Mutations at the interface between a nanobody and a type VI secretion protein

Target, a type VI secretion protein from Pseudomonadota: MRNGYLAGLFCCLALGLGGCSSLGFGPSVKLQAATLDVVSMANDDTPLAVDFVAVKDPELHKLLLGLPAAKWFEQREQLQRDYPEGIKVWGLELVPGQHLETEDVPIRGESAAGLLVYASYAGPGMHRLSLDTRKKVWLRFESKNMRLMEP

Starting nanobody: DVQLVESGGGLVQAGGSLRVSCAASGRGFDSYNFGWFRQAPGKEREFVAAISNKGLRKYYADSVKGRFTISRDSAKNTVYLQMNSLKPEDTAVYYCAAVLGKDNRYLYLQRIFDYWGQGTQVTVSS

Backbone model:
Amino acid sequence: MRNGYLAGLFCCLALGLGGCSSLGFGPSVKLQAATLDVVSMANDDTPLAVDFVAVKDPELHKLLLGLPAAKWFEQREQLQRDYPEGIKVWGLELVPGQHLETEDVPIRGESAAGLLVYASYAGPGMHRLSLDTRKKVWLRFESKNMRLMEP
Amino acid sequence: DVQLVESGGGLVQAGGSLRVSCAASGRGFDSYNFGWFRQAPGKEREFVAAISNKGLRKYYADSVKGRFTISRDSAKNTVYLQMNSLKPEDTAVYYCAAVLGKDNRYLYLQRIFDYWGQGTQVTVSS
Repeated sequence: MRNGYLAGLFCCLALGLGGCSSLGFGPSVKLQAATLDVVSMANDDTPLAVDFVAVKDPELHKLLLGLPAAKWFEQREQLQRDYPEGIKVWGLELVPGQHLETEDVPIRGESAAGLLVYASYAGPGMHRLSLDTRKKVWLRFESKNMRLMEP
Repeated sequence: DVQLVESGGGLVQAGGSLRVSCAASGRGFDSYNFGWFRQAPGKEREFVAAISNKGLRKYYADSVKGRFTISRDSAKNTVYLQMNSLKPEDTAVYYCAAVLGKDNRYLYLQRIFDYWGQGTQVTVSS
């Protein structure tokens, strides 16, 4: 925002130098819409759990970037209990051959240093993507992994 | 309770377009999720498309994505299926279905729908 705002300077003066980014310009989930398509026979023709994970704390975000989906799904309940305000989850169950278009994004606007998506593929791999500041995403859930598609 | 009446079916050439409608009578249109299913002769009924009660979630079968669009109009208590680029394989009786509730995660499953219309025939000639 450049039109007449001195938010950076006021932020620094009001909050001291280390707090300038907190005056309503902090990072948040921008995702407004998702297209989720699942190829036929994906994940050996079994349903996929898909979690969109908004992570408020930058250090927790860094930790989760190193976490494969298998560990996320194993530990997600404990992680949410340990960080009740630091992790917000939007979970879906998708089936092979499904095409979903949704503007119902429950985590929209949550404070977040990052937005991740995990998919519960049975096979090896990280099965995690970073969606960060995207307003719209198109995810294709392929046979053994998911892809972020270009518009 | 809701009663569903489909209309708009007919004969159309391959590559053509057709819009089928599902008029819902009774109270609470905005509280229902709706689906379209179809059944060709000798085949099981299959999912085509669904729309949540607020219209924010739309589901499509892989065979129709990009060609069919589901929509709803609360002012007319009507659900539409716009069918473009029709193929002979789209020939079927098209059924409208409805279910009350807020959980809209499984609208591709025929068994969750409580109310069904009588169907409208769509025939696509080659």

The site centres on target strands spanning W90 to T102, followed by the acidic loop residues E103 and D104. In the starting design, binder L56, K58 and Y60, in and just after CDR2, form backbone hydrogen bonds with target E103, E101 and H99, respectively, while CDR3 meets target E93 and V95. All structures and binding effects described here are computed, not measured. Numbering is sequential along each chain and follows no antibody scheme. Every mutation is in the binder, and each step is compared with the baseline, the best design so far.

Step 1 combines Y59K in CDR2 with Y108K in CDR3. Y59 rests against target Q98 and L100, and Y108 against target V95. The variant ranks far worse. It cannot be placed reliably on the target, and the effects of the two lysines cannot be separated here.

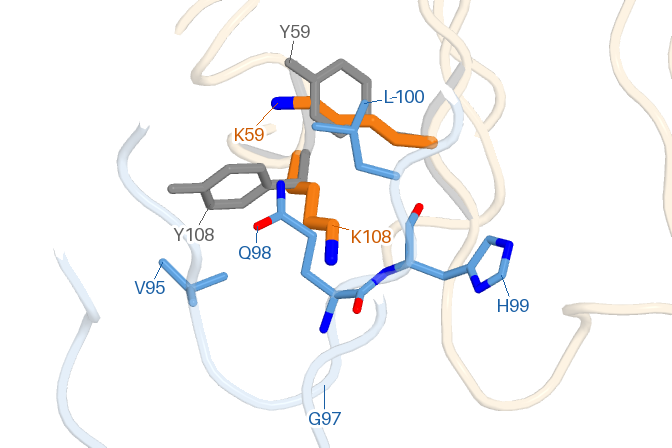
Y59K and Y108K, overlaid on the earlier pose near target V95, Q98 and L100, with old side chains gray, new ones orange and target residues blue. Here and below, any dashes link polar atoms that lie close in one sampled model; a bond that most other predictions lack is treated as absent in the text.

Step 2 makes K58R and Y108W. K58 holds target E101 only through the backbone, and Y108 touches target V95. Computed binding goes up, and both mutations enter the baseline. R58 keeps the backbone bond and adds salt bridges to target E101 and E103, while W108 reaches target Q98 as well as V95. Charge pairing, the broader ring or both may account for the gain.

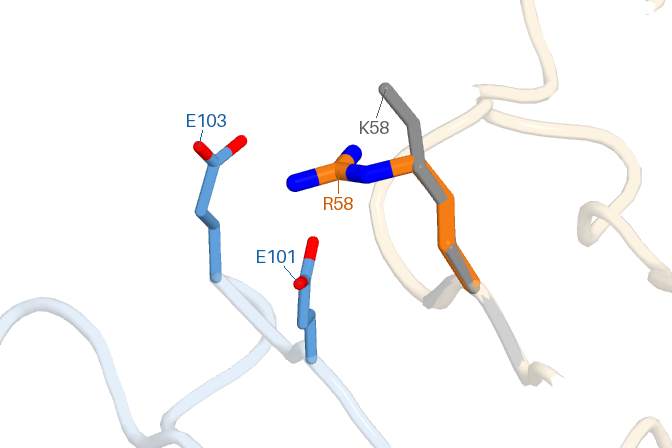
K58R beside target E101 and E103.

Step 3 makes Y59K alone, replacing the ring that lies on target Q98 and L100. The design is predicted to bind far worse, and no dependable bound structure emerges. Lysine probably substitutes poorly for the ring's packing, which could by itself explain step 1.

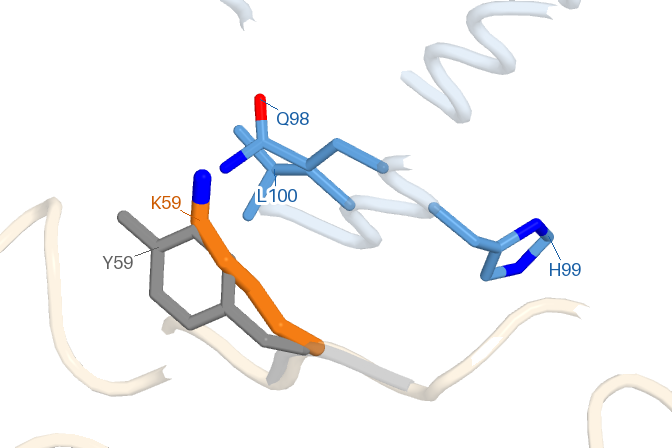
Y59K, overlaid on the earlier pose near target Q98, H99 and L100.

Step 4 pairs R57M in CDR2 with the reversion W108Y. R57 forms a salt bridge with target D104, and W108 covers target V95 and Q98. The pair ranks better and is carried forward. M57 lies against target L100, T102 and D104, and Y108 keeps the tryptophan's contacts while hydrogen bonding to the backbone of target E93. Binder D62 gains a backbone bond with target G97, although binder Y106 loses its hydrogen bond to target E93. A flexible nonpolar chain plausibly suits the surface around target L100, but neither mutation is isolated.

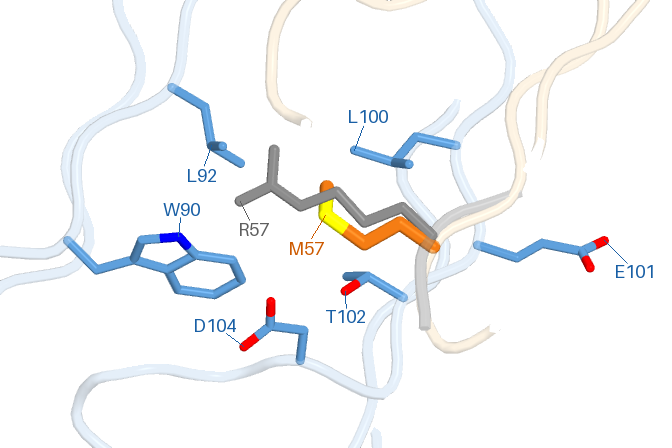
R57M among target L92, L100, T102 and D104.

Step 5, Y108T, replaces the tyrosine that spans target E93, V95 and Q98. Computed binding goes down. T108 touches only target Q98, and binder M57 loses contact with target T102 and D104. Threonine has a hydroxyl but is probably too short to do the tyrosine's work.

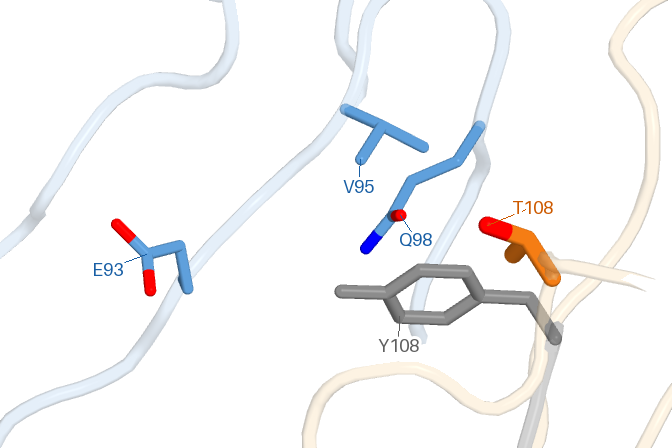
Y108T with target E93, V95 and Q98.

Step 6 introduces M57I, R58L and Y59L. In the baseline, M57 contacts target L100, T102 and D104, R58 pairs with target E101 and E103, and Y59 meets target Q98 and L100. The combination is predicted to be strongly deleterious. Its placement is uncertain, so losing the salt bridges and the ring together is only a possible explanation.

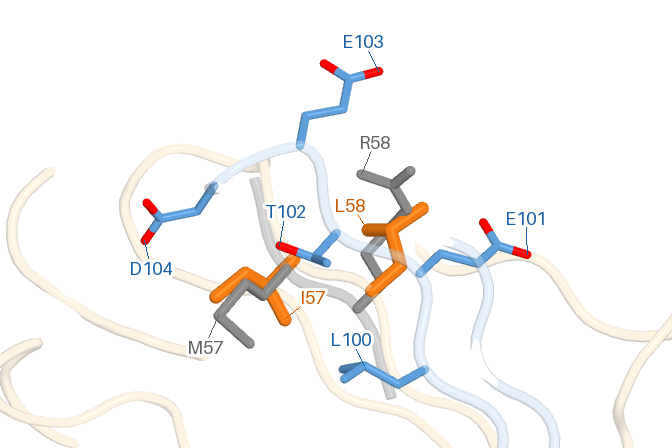
M57I and R58L along target L100 to D104.

Step 7 makes R58Y and R105N. R58 bridges to target E101 and E103, and R105, in CDR3, leans on target L92. This variant ranks far worse and yields no trustworthy complex. Removing two positive charges may be costly at an acidic site, though each mutation's share is unknown.

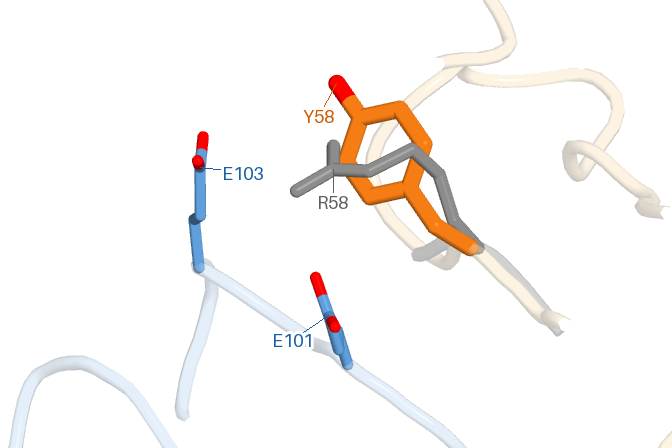
R58Y beside target E101 and E103.

Step 8 is L56F, at a CDR2 leucine that bonds to the backbone of target E103 and sits against E103 and D104. Computed binding falls sharply. F56 keeps those contacts, while binder Y108 loses its hydrogen bond to target E93 and binder Y106 gains one. These modest shifts do not explain so large a drop.

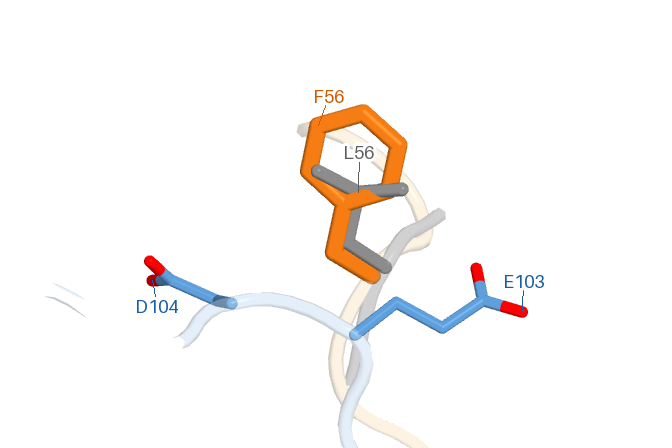
L56F beside target E103 and D104.

Step 9 combines R58D with R105Y, again replacing the arginines that meet target E101 and E103 and target L92, respectively. The design is predicted to bind far worse, with no reliable binding mode. Aspartate would probably be repelled by the glutamates, although R105Y may also contribute.

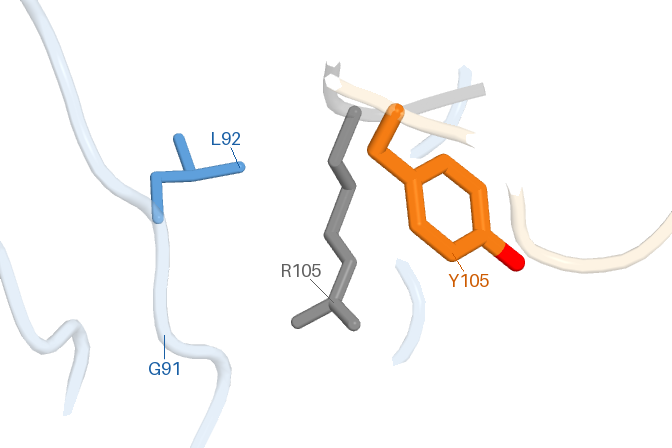
R105Y, overlaid on the earlier pose near target G91 and L92.

Step 10 makes F113Y at a CDR3 position with no consistent target contact. The mutation is predicted to be beneficial and joins the baseline. Y113 makes no lasting contact either, and binder R58 loses its salt bridge to target E103. The contacts do not explain the gain; an effect on loop shape is one possibility.

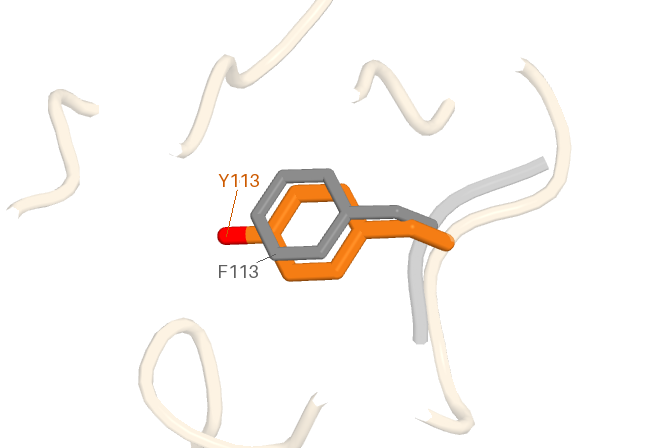
F113Y, with no target residue near enough to be drawn.

Step 11, Y59M, exchanges the ring on target Q98 and L100 for a flexible nonpolar chain. It ranks worse. M59 retains only target L100, and hydrogen bonds from binder N104 to target D104 and from binder Y108 to target E93 disappear, although binder D62 gains one to target S40. Contact with L100 alone seems insufficient at this position.

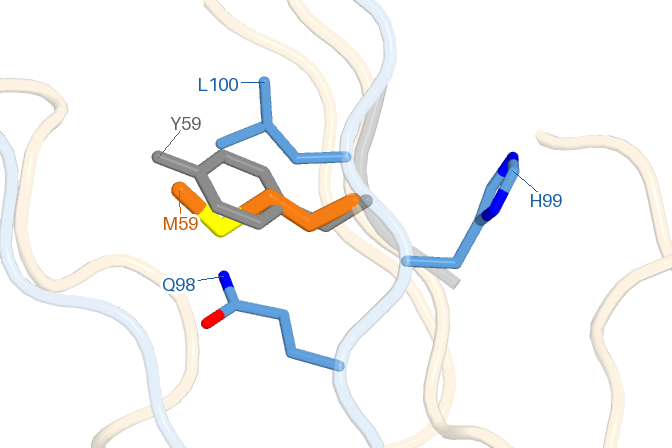
Y59M with target Q98, H99 and L100.

Step 12 makes R105L, at the arginine resting on target L92. The predicted effect is strongly deleterious. L105 merely grazes target G91, and binder N104 and Y108 lose the same hydrogen bonds as in step 11, while binder Y106 regains its bond to target E93. Reach or a polar end may matter more here than hydrophobicity.

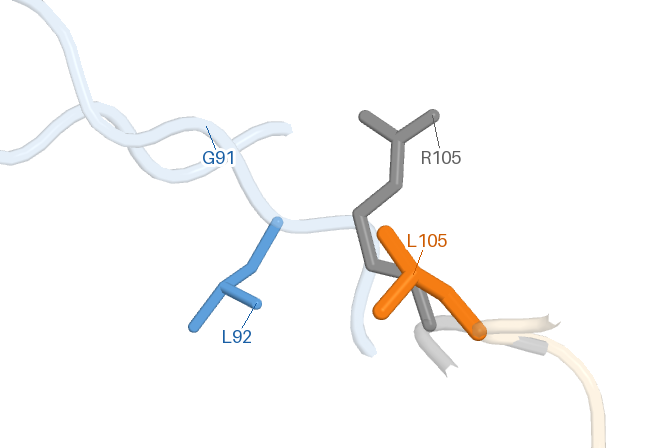
R105L near target G91 and L92.

Step 13 introduces M57Q, R105T and Y108K. M57 touches target L100, T102 and D104, R105 touches target L92, and Y108 spans target E93, V95 and Q98. Computed binding goes down. Q57 keeps target L100 and T102, T105 shifts to target E93 and Q98, and K108 touches target V95 and bonds to the backbone of target P96. The new contacts apparently fail to offset the losses, which include the backbone bond between binder D62 and target G97.

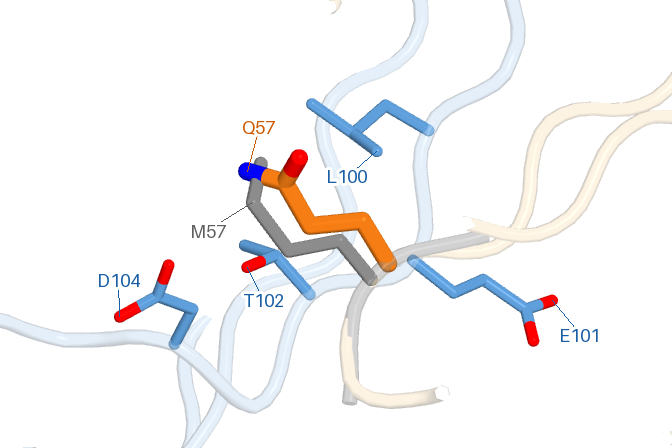
M57Q with target L100, T102 and D104.

Step 14 pairs D30S with R58K. D30, in CDR1, has no persistent target contact, and R58 holds target E101 by a backbone bond and a salt bridge. The pair is predicted to be neutral, and the baseline stands. K58 keeps only the backbone bond, suggesting that the salt bridge is dispensable here when a positive charge remains, unless D30S compensates.

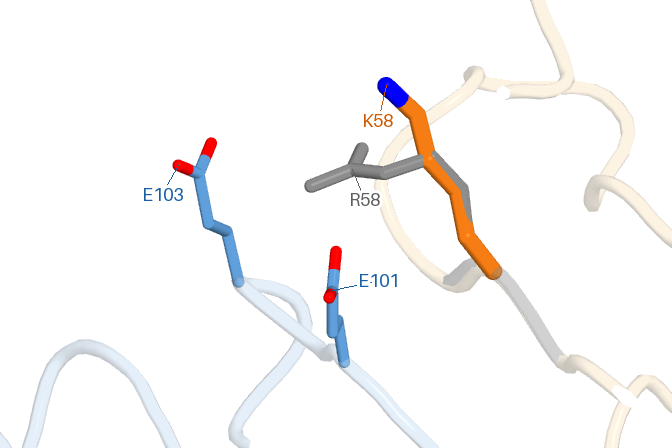
R58K beside target E101 and E103.

Step 15 makes Y59R, R105K and Y106A. Y59 lies on target Q98 and L100, R105 on target L92, and Y106 on target E93. The variant is predicted to bind better and becomes the baseline. R59 preserves the tyrosine's packing and adds hydrogen bonds to target Q98 and the backbone of target E93. K105 contacts target G91 and L92 and pairs backbone to backbone with target E93, which A106 still touches. Elsewhere, binder K65 trades its salt bridge with target D37 for a hydrogen bond to target G97. Arginine's flat, hydrogen-bonding end may provide what lysine at 59 lacks, and alanine may make room near target E93, but no single mutation can be credited.

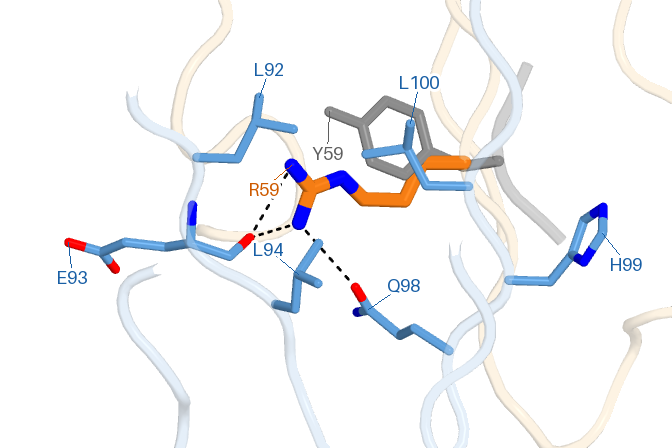
Y59R among target E93, Q98 and L100.

The best design carries R57M, K58R, Y59R, R105K, Y106A and F113Y. It ranks far better than the starting nanobody, and its interface is predicted with confidence.

Final nanobody: DVQLVESGGGLVQAGGSLRVSCAASGRGFDSYNFGWFRQAPGKEREFVAAISNKGLMRRYADSVKGRFTISRDSAKNTVYLQMNSLKPEDTAVYYCAAVLGKDNKALYLQRIYDYWGQGTQVTVSS

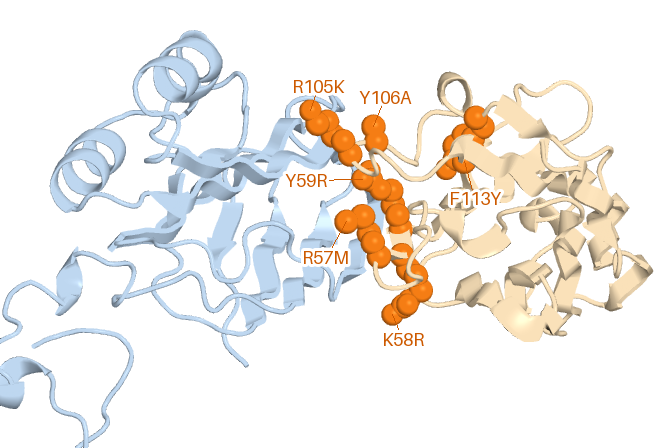
The final complex, with the target pale blue, the binder pale orange and side chains that differ from the start as orange spheres.

The predictions favor a binder whose backbone at 56, 58 and 60 pairs with target E103, E101 and H99, while CDR3 covers target G91 to V95. They favor leucine at binder 56, arginine or lysine at 58, and a side chain with a flat group at 59, tyrosine or arginine, that spans target Q98 and L100. In CDR3 they favor a long basic residue at 105 against target L92 and an aromatic ring at 108 over target V95 and Q98. Methionine at 57 and alanine at 106 are supported only in combination with other mutations, and tyrosine at 113 appears to help indirectly. They disfavor phenylalanine at 56, lysine or methionine at 59, leucine at 105 and threonine at 108, along with every tested combination that removes the positive charge at 58.